# A minibinder for the Stage 0 sporulation protein A homolog

The most distinctive residue at this site is a tyrosine on a target helix, close to where the chain turns into a loop. It offers a broad aromatic face with a polar hydroxyl at its tip. Just past the loop runs a strand whose backbone is open to pairing. The target is the bacterial Stage 0 sporulation protein A homolog, and the binder is a 76-residue minibinder. Every structure and every outcome below was computed, not measured.

Target sequence: MKNGPTSLIIIVEDSPEDFDTTLRAFKKAGMKNNILRFEMGDECLDYLMGRGEYEGKRNELPGLIMLDLNLPGTGGKDVLKIIKSDVNLKKIPVVVLTTSNDLRDIENCYQLGANSYIQKPVSFEGFTLAIKKLKEYWFEIAILPTQG

Starting design: HYFFPLFFLVKYSKGMTRKEFLKQLMDQVQENIDAAKENIRLEKENGGDELAYYQKALKDLQKLYKQAEKAYKEAQ

In silico complex, binder last:
Amino acid sequence: MKNGPTSLIIIVEDSPEDFDTTLRAFKKAGMKNNILRFEMGDECLDYLMGRGEYEGKRNELPGLIMLDLNLPGTGGKDVLKIIKSDVNLKKIPVVVLTTSNDLRDIENCYQLGANSYIQKPVSFEGFTLAIKKLKEYWFEIAILPTQG
Amino acid sequence: HYFFPLFFLVKYSKGMTRKEFLKQLMDQVQENIDAAKENIRLEKENGGDELAYYQKALKDLQKLYKQAEKAYKEAQ
Repeated sequence: MKNGPTSLIIIVEDSPEDFDTTLRAFKKAGMKNNILRFEMGDECLDYLMGRGEYEGKRNELPGLIMLDLNLPGTGGKDVLKIIKSDVNLKKIPVVVLTTSNDLRDIENCYQLGANSYIQKPVSFEGFTLAIKKLKEYWFEIAILPTQG
Repeated sequence: HYFFPLFFLVKYSKGMTRKEFLKQLMDQVQENIDAAKENIRLEKENGGDELAYYQKALKDLQKLYKQAEKAYKEAQ
């Protein structure tokens, strides 16, 4: 999966306020990727797997998934496990958002296949800087020529 | 130039042992500790509003480092 400046980013976040904050941070950090939001884990899985209202549709797979673990319905850890168990989806990087800073929770997320971990709560400025680091790591390597 | 110290980027590879994972995590946590210290210095220098945030981040990172170090020593 190529992670270029136009790759789709999926954000799974049930709070409209937190989504608005995330979108503003993306804009401030200079992220130009198209954003697709899901409020529930089940909706995200249906999209990724071509189920439910997405059956029979050709869905663009994302270059990155930003996943809030604190979701209604299917929990964020279960969503992560399902994505990373699927042969077609497991290569998609997943960035986990959570309130926990405990080693056991961090280790568990990475054992489930998380690629990155962002602890909440964060200031808007701190979150913008985290998004800039994500941009640098996942997207700008594909943009920058190796011969300058 | 400020850094976000509560962001962990650990590369997972097939066959990685728990000890190898914990070593990578410790290295990332150390980078974040260094970033928090630099952000504290910048906040003091610039009179910013985020000093308490970075001071708390540093404390949390040091606690996590100790937890990871203990687990690392106990891992096979």

The tyrosine is Tyr110, the loop covers Gly113 to Asn115, and the strand runs from Ser116 to Gln119. Around them lie Leu103, Ile106 and Glu107 on one side, and Leu129, Lys133, Leu134 and Tyr137 on the other. In the starting design, binder residues 6 to 9 ran along the target strand, while a first helix covered Glu107 and a second reached Leu103.

## The strand beside Ser116 to Gln119

The first step combined Phe7Met with Tyr54Phe. Phe7, on the binder's strand, packed against the target's Ser116, Ile118, Lys133 and Leu134, while Tyr54, on the second helix, only grazed Leu129. The pair was predicted to leave affinity about unchanged, and the working design stayed as it was. Met7 kept Ile118, Lys133 and Leu134 and exchanged Ser116 for Ala130; Phe54 made no lasting contact. Methionine is also large and hydrophobic, which may be why little changed.

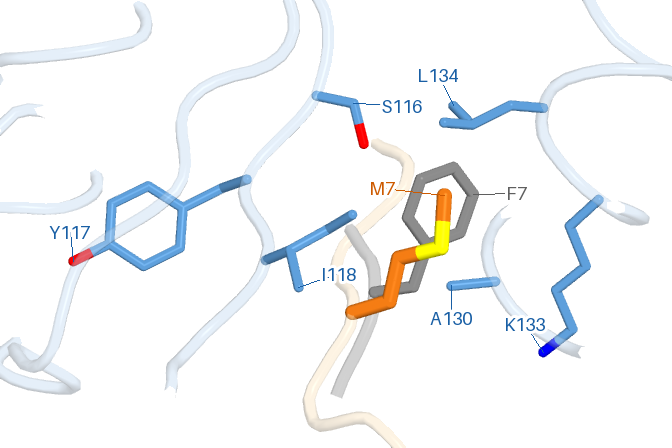
Phe7Met beside target residues Ser116, Ile118, Ala130, Lys133 and Leu134, with the old side chain gray, the new one orange and the target blue. These views use one predicted model apiece and draw its polar contacts as dashes; a bond that most other predictions lack is treated as absent in the text.

The next step paired Phe8Ser with Ala68Arg. Phe8 paired backbone to backbone with the target's Tyr117, made further backbone hydrogen bonds to Tyr110 and Ser116, and laid its ring on Tyr117. Ala68, on the second helix, lightly met Leu103. Together the edits were expected to reduce affinity and were dropped. Neither new residue was placed reliably enough to read its contacts. Serine's small, polar side chain probably gave up hydrophobic cover over Tyr117, though Ala68Arg may share the blame.

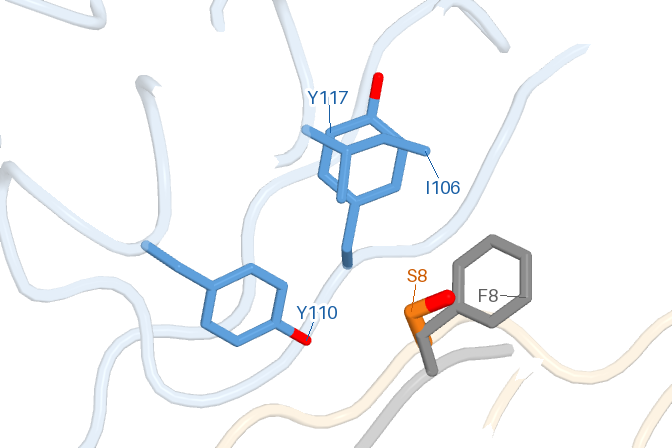
Phe8Ser, laid onto the earlier design's pose, near target residues Ile106, Tyr110 and Tyr117.

Leu9Phe was then tried alone. Leu9 packed against the target's Tyr137. The edit was predicted to bind better, so Phe9 entered the working design. It still packed on Tyr137, and new hydrogen bonds appeared elsewhere: from the backbone of Val10 to Tyr110, from Glu50 to Ser123, and from the Gln67 side chain to the backbone of Leu103. A larger, aromatic side chain likely suits Tyr137 better than leucine.

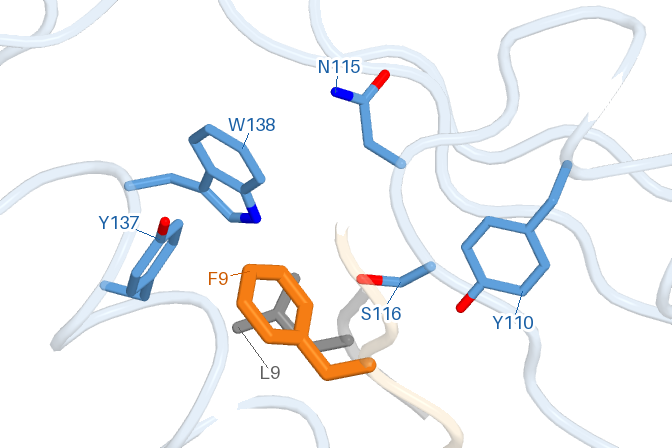
Leu9Phe near target residues Tyr110, Asn115, Ser116, Tyr137 and Trp138.

## The loop against Tyr110

The following step joined Phe7Ile to Val10Phe. Phe7 still covered the target's Ser116, Ile118, Lys133 and Leu134; Val10, in the loop after the strand, touched only Tyr110, through packing and a backbone hydrogen bond. This pair was expected to enhance affinity, and both edits were kept. Ile7 held on to Ile118 and Leu134, while Phe9 picked up Lys133 and Leu134. Phe10 spread over Ile106, Cys109, Tyr110, Ala114, Asn115 and Tyr117, and paired backbone to backbone with Asn115. The larger aromatic ring at position 10 plausibly helped, but the two edits were not separated.

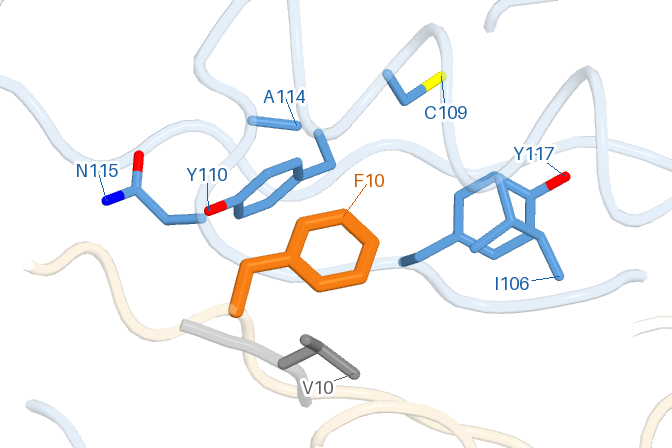
Val10Phe among target residues Ile106, Cys109, Tyr110, Ala114, Asn115 and Tyr117.

Next came His1Gln with Tyr12Trp. His1 had no lasting contact. Tyr12, further along the loop, packed on the target's Tyr110, Gly113 and Ala114, and its side chain hydrogen-bonded to the backbone of Tyr110 and Ala114. The result was predicted to bind better, and both edits joined the working design. Trp12 now only brushed Tyr110, and Gln1 touched nothing lasting. Elsewhere, the Phe8 backbone regained its hydrogen bond to Ser116, Phe9 reached Ser116, and the Tyr53 side chain bonded to the backbone of Pro121. The contacts at the edited positions do not explain the gain.

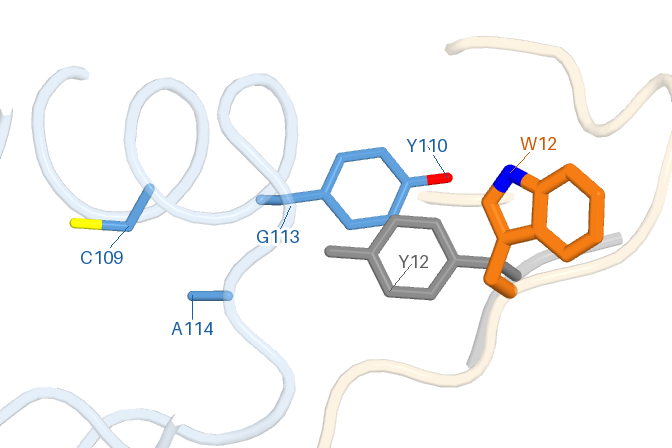
Tyr12Trp near target residues Cys109, Tyr110, Gly113 and Ala114.

Leu6Phe was the sole edit of the next step. Leu6 sat just before the binder's strand, packed on the target's Gln119 and paired with it backbone to backbone. The change was expected to reduce affinity, and Leu6 stayed. Phe6 kept both contacts and added packing on Asn101, but the hydrogen bond from Tyr53 to Pro121 disappeared. The bulkier ring may have been too large for its surroundings.

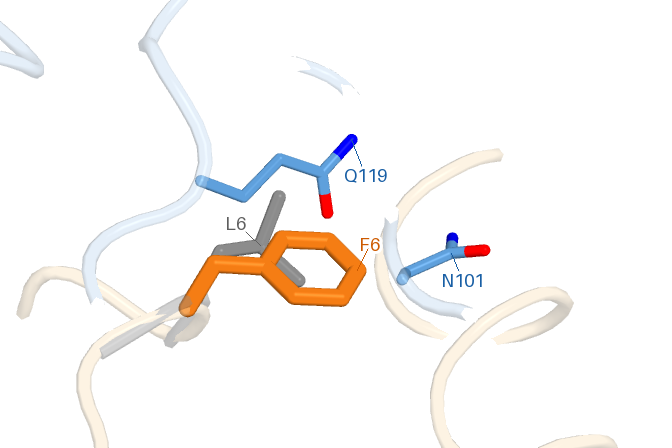
Leu6Phe beside target residues Asn101 and Gln119.

## The first helix, and the loop again

Tyr2Phe and Phe21Trp were tried together. Tyr2, near the binder's start, lightly touched the target's Leu129; Phe21, on the first helix, packed on Glu107 and Tyr110. The pair was predicted to bind far worse, and neither edit was kept. Trp21 actually covered more of the target, adding Leu103 and Ile106, but Phe2 lost its touch and the binder's Phe4 came away from Ile118, Val122 and Gly126. That lost hydrophobic packing is a likely cause, with neither edit singled out.

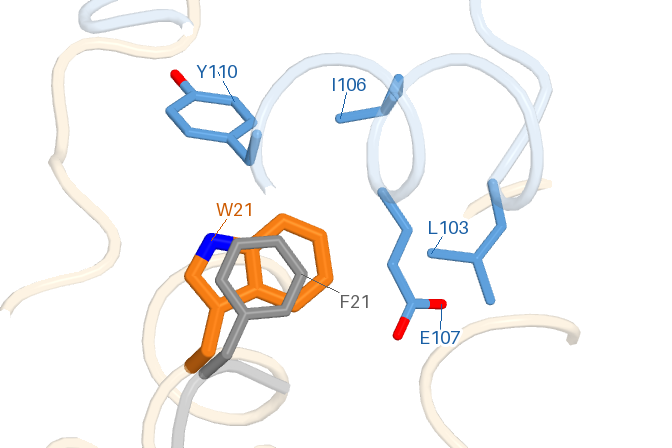
Phe21Trp over target residues Leu103, Ile106, Glu107 and Tyr110.

The next step returned to the strand and loop with Ile7Phe and Phe10Pro. Ile7 packed on the target's Ile118, Lys133 and Leu134, and Phe10 still had its wide set of contacts from Ile106 to Tyr117. The outcome was a large predicted loss of affinity, and the working design stood. Phe7 took up backbone bonds to Ser116 and Tyr117, which had been Phe8's partners, while Pro10 packed on Tyr110 alone. Proline is smaller and has no aromatic ring, so it probably could not cover the same surface; the effect of Phe7 remains mixed in.

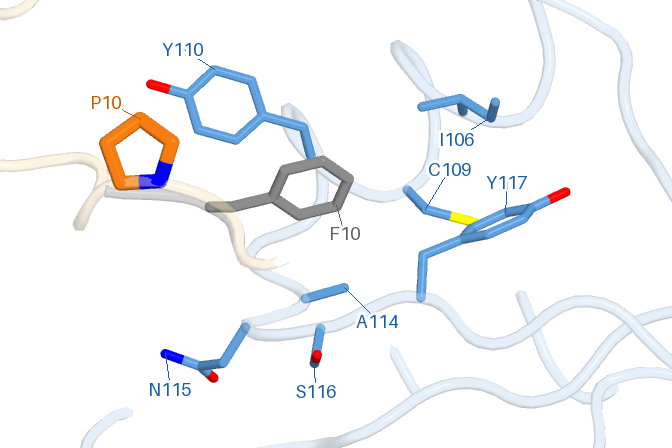
Phe10Pro near target residues Ile106, Cys109, Tyr110, Ala114, Asn115, Ser116 and Tyr117.

Phe10Met tested the same loop position by itself, against the same broad packing and the backbone pair with the target's Asn115. It was predicted to bind worse and was not adopted. Met10 kept only Tyr110, and the backbone pair was gone. Trp12 gained Glu107 and Gln111, but Leu22 lost Leu103 and Leu25 lost Ile106. Hydrophobic character alone seems not to be enough here; the aromatic ring appears to matter.

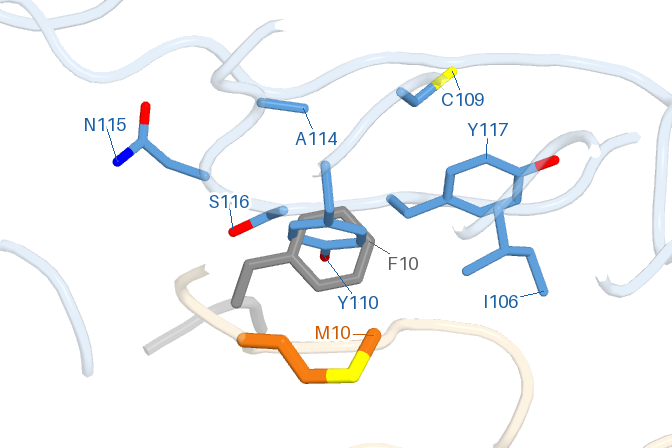
Phe10Met near target residues Ile106, Cys109, Tyr110, Ala114, Asn115, Ser116 and Tyr117.

Phe3Met and Leu22Gln followed. Phe3 made slight contact with the target's Leu129, and Leu22, on the first helix, packed on Leu103. This combination was expected to reduce affinity greatly, and it was set aside. Met3 touched Leu129 as lightly as before. Gln22 gave up Leu103 for a hydrogen bond to Glu107, and the bond between Glu50 and Ser123 was lost. A polar side chain is a poor match for Leu103, which may account for part of the drop.

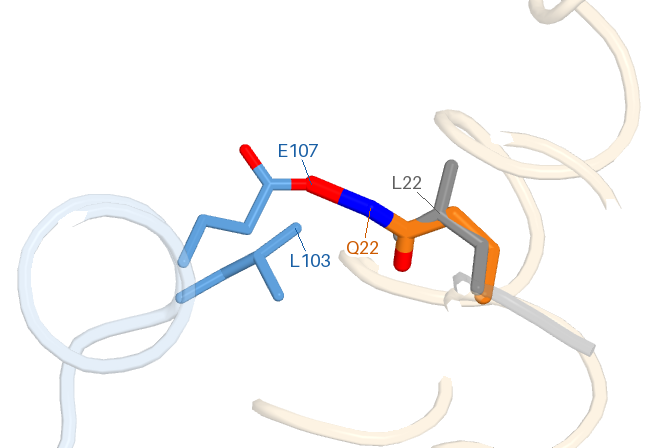
Leu22Gln near target residues Leu103 and Glu107.

Phe8Met and Phe10Ile came next. Phe8 had its backbone bonds to the target's Ser116 and Tyr117 and its ring on Tyr117; Phe10 had its usual wide packing. The two were predicted to bind far worse together and were rejected. Met8 packed on Ile106, Tyr110 and Tyr117, but its backbone now bonded to Tyr110 instead of its former partners. Ile10 met only Tyr110. Losing both aromatic rings likely hurt, in shares that cannot be told apart.

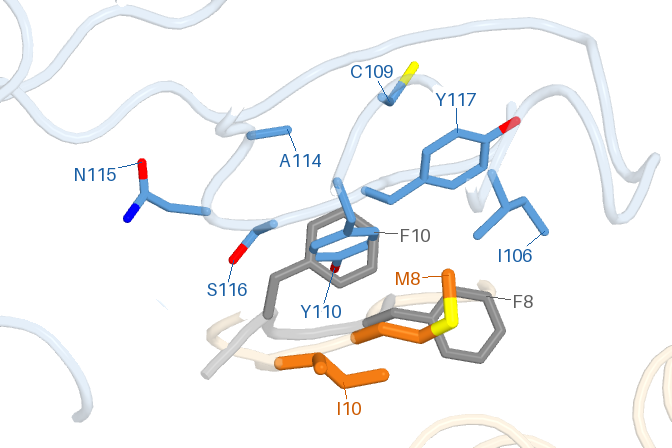
Phe8Met and Phe10Ile near target residues Ile106, Cys109, Tyr110, Ala114, Asn115, Ser116 and Tyr117.

The next step set Phe3Trp beside Leu22Phe. Again Phe3 only skimmed the target's Leu129 and Leu22 packed on Leu103. Affinity was expected to fall sharply, so both original residues remained. Phe22 kept Leu103 and added Glu107, whereas Trp3 found no lasting contact. Hydrogen bonds from Glu50 to Ser123, Asp60 to Asn101 and Gln67 to Asp102 all vanished. Packing at position 22 does not explain the loss; the added bulk may have disturbed those polar contacts.

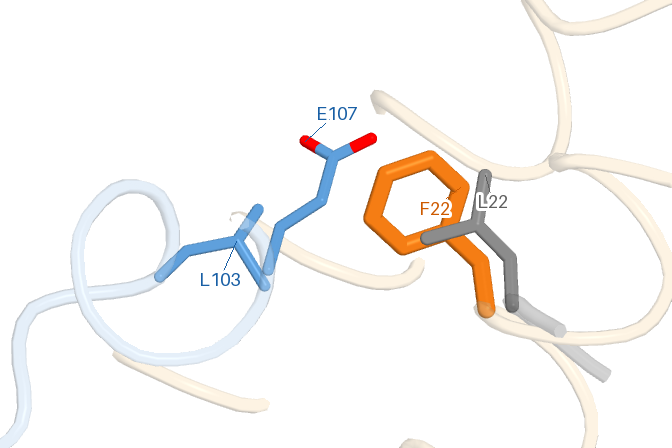
Leu22Phe near target residues Leu103 and Glu107.

## Tyr117 and its surroundings

Phe8Tyr was combined with Phe21Trp. Phe8 held the target's Ser116 and Tyr117 as before, and Phe21 packed on Glu107 and Tyr110. The pair was predicted to bind better, and both edits were carried forward. Tyr8 preserved every contact of Phe8, and Trp21 again extended to Leu103 and Ile106. The larger tryptophan surface is a reasonable source of the gain, though Tyr8 may contribute. The earlier failure alongside Tyr2Phe therefore does not rule out Trp21.

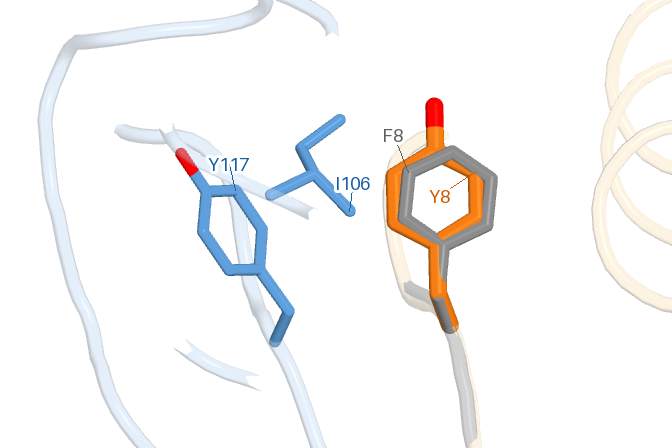
Phe8Tyr near target residues Ile106 and Tyr117.

Tyr8Trp and Phe10Asp were then introduced. Tyr8 was bonded through its backbone to the target's Ser116 and Tyr117 and packed on the latter; Phe10 covered Ile106, Tyr110, Ala114, Asn115 and Tyr117. The change was expected to reduce affinity and was discarded. The binder shifted on the target: Trp8 moved to Lys133, Leu134, Tyr137 and Trp138, while Asp10 hydrogen-bonded to Asn115 and packed on it and Tyr137. Pro5 replaced Leu6 as Gln119's backbone partner. A small, charged aspartate probably could not stand in for Phe10's hydrophobic ring.

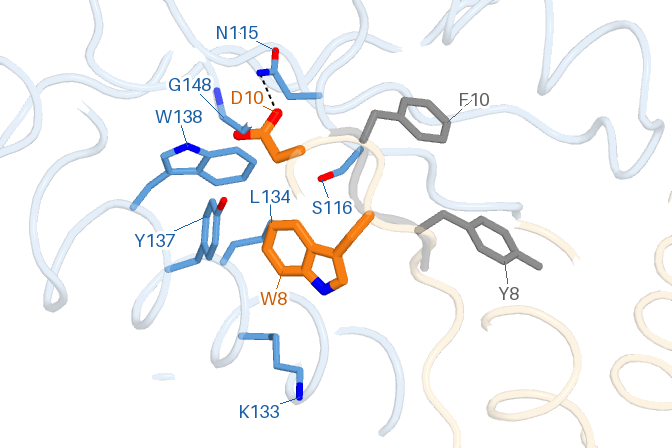
Tyr8Trp and Phe10Asp near target residues Asn115, Ser116, Lys133, Leu134, Tyr137 and Trp138.

Trp12Ser and Trp21Phe altered both tryptophans at once. Trp12 by now packed on the target's Tyr110, Gly113, Ala114 and Asn115, and Trp21 on Leu103, Ile106, Glu107 and Tyr110. The double edit was predicted to bind worse, and the tryptophans stayed. Ser12 made no lasting contact, Phe21 kept only Glu107 and Tyr110, and Phe4 lost Ile118, Val122 and Gly126. Less aromatic surface around Tyr110 is the likely reason, without showing which tryptophan mattered more.

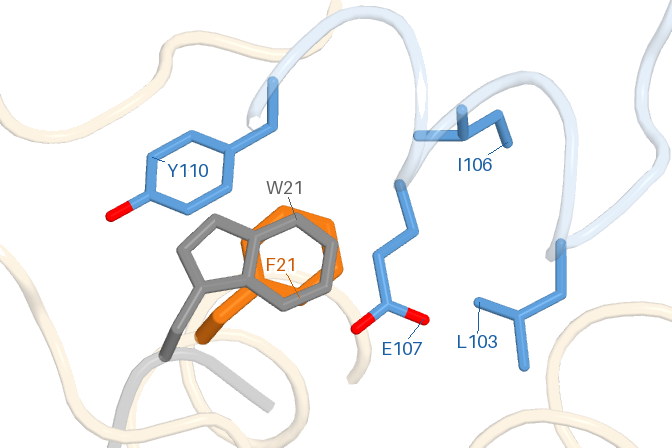
Trp21Phe near target residues Leu103, Ile106, Glu107 and Tyr110.

Lys11Phe was made alone. Lys11, between Phe10 and Trp12, had slight contact with the target's Tyr110 and Tyr137. The edit was predicted to bind far worse, and lysine was retained. Phe11 did pack on Tyr137, but Phe4 again lost Ile118, Val122 and Gly126. The large hydrophobic ring seems to have gained locally at the expense of packing elsewhere.

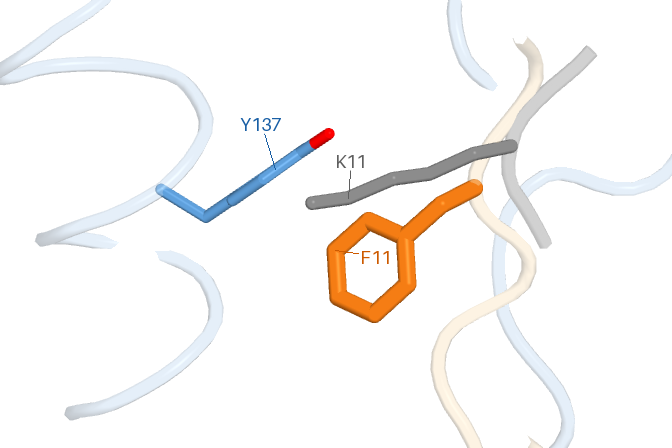
Lys11Phe beside target residue Tyr137.

Leu6Ser and Tyr8His were tested as a pair. Leu6 packed on and paired with the target's Gln119; Tyr8 packed on Tyr117 and bonded through its backbone to it and Ser116. The pair was expected to reduce affinity severely and was not kept. Ser6 retained the backbone pair but lost the packing. His8 kept its pair with Tyr117, lost the packing there, and exchanged Ser116 for Tyr110. Phe10 also lost Ile106, Ala114 and its backbone pair with Asn115. Smaller, more polar side chains probably left too little hydrophobic contact.

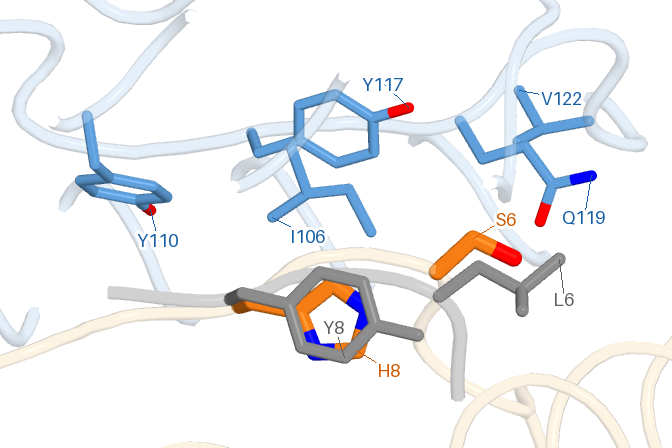
Leu6Ser and Tyr8His near target residues Ile106, Tyr110, Tyr117, Gln119 and Val122.

## The assembled interface

The best design was therefore the one reached with Phe8Tyr and Phe21Trp. Relative to the start it also carried His1Gln, Phe7Ile, Leu9Phe, Val10Phe and Tyr12Trp. It was predicted to bind far better than the starting design, with a confidently modelled interface.

Final design: QYFFPLIYFFKWSKGMTRKEWLKQLMDQVQENIDAAKENIRLEKENGGDELAYYQKALKDLQKLYKQAEKAYKEAQ

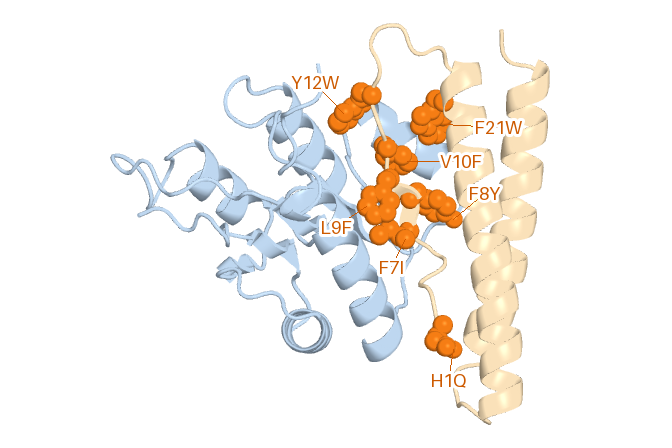
The whole final complex, with the target pale blue, the binder pale orange, and side chains that differ from the start shown as orange spheres.

## What this target wants from a binder

The predictions favor an aromatic cluster around the target's Tyr110. Position 10 is the clearest case: phenylalanine there spans Ile106 to Tyr117, methionine alone was predicted to be worse, and proline, isoleucine and aspartate all fared badly in combination with other edits. Tryptophan is favored at positions 12 and 21, more tentatively, because neither was tested alone.

Along the target strand, the predictions favor keeping the backbone pairing with Tyr117 and Gln119. Position 8 suits phenylalanine or tyrosine; serine, methionine, tryptophan and histidine all accompanied losses, always beside a second edit. Position 6 favors leucine, with phenylalanine worse by itself and serine worse in a pair. Position 9 favors phenylalanine against Tyr137. Position 7 needs a hydrophobic side chain, but the choice among isoleucine, phenylalanine and methionine is less settled.

Leucine at position 22 looks best left against Leu103, though both replacements came with a change at position 3. Lysine at position 11 should not become phenylalanine. Phe4 was never edited, yet several poor variants lost its packing on Ile118 and Val122, so it seems worth protecting. The salt bridge from Arg18 to Glu107 and the second helix's hydrogen bonds near Asn101 to Leu103 were not tested directly; keeping them is the cautious choice. Above all, the predictions advise against small or polar side chains at the hydrophobic contacts, and against added bulk that costs packing elsewhere.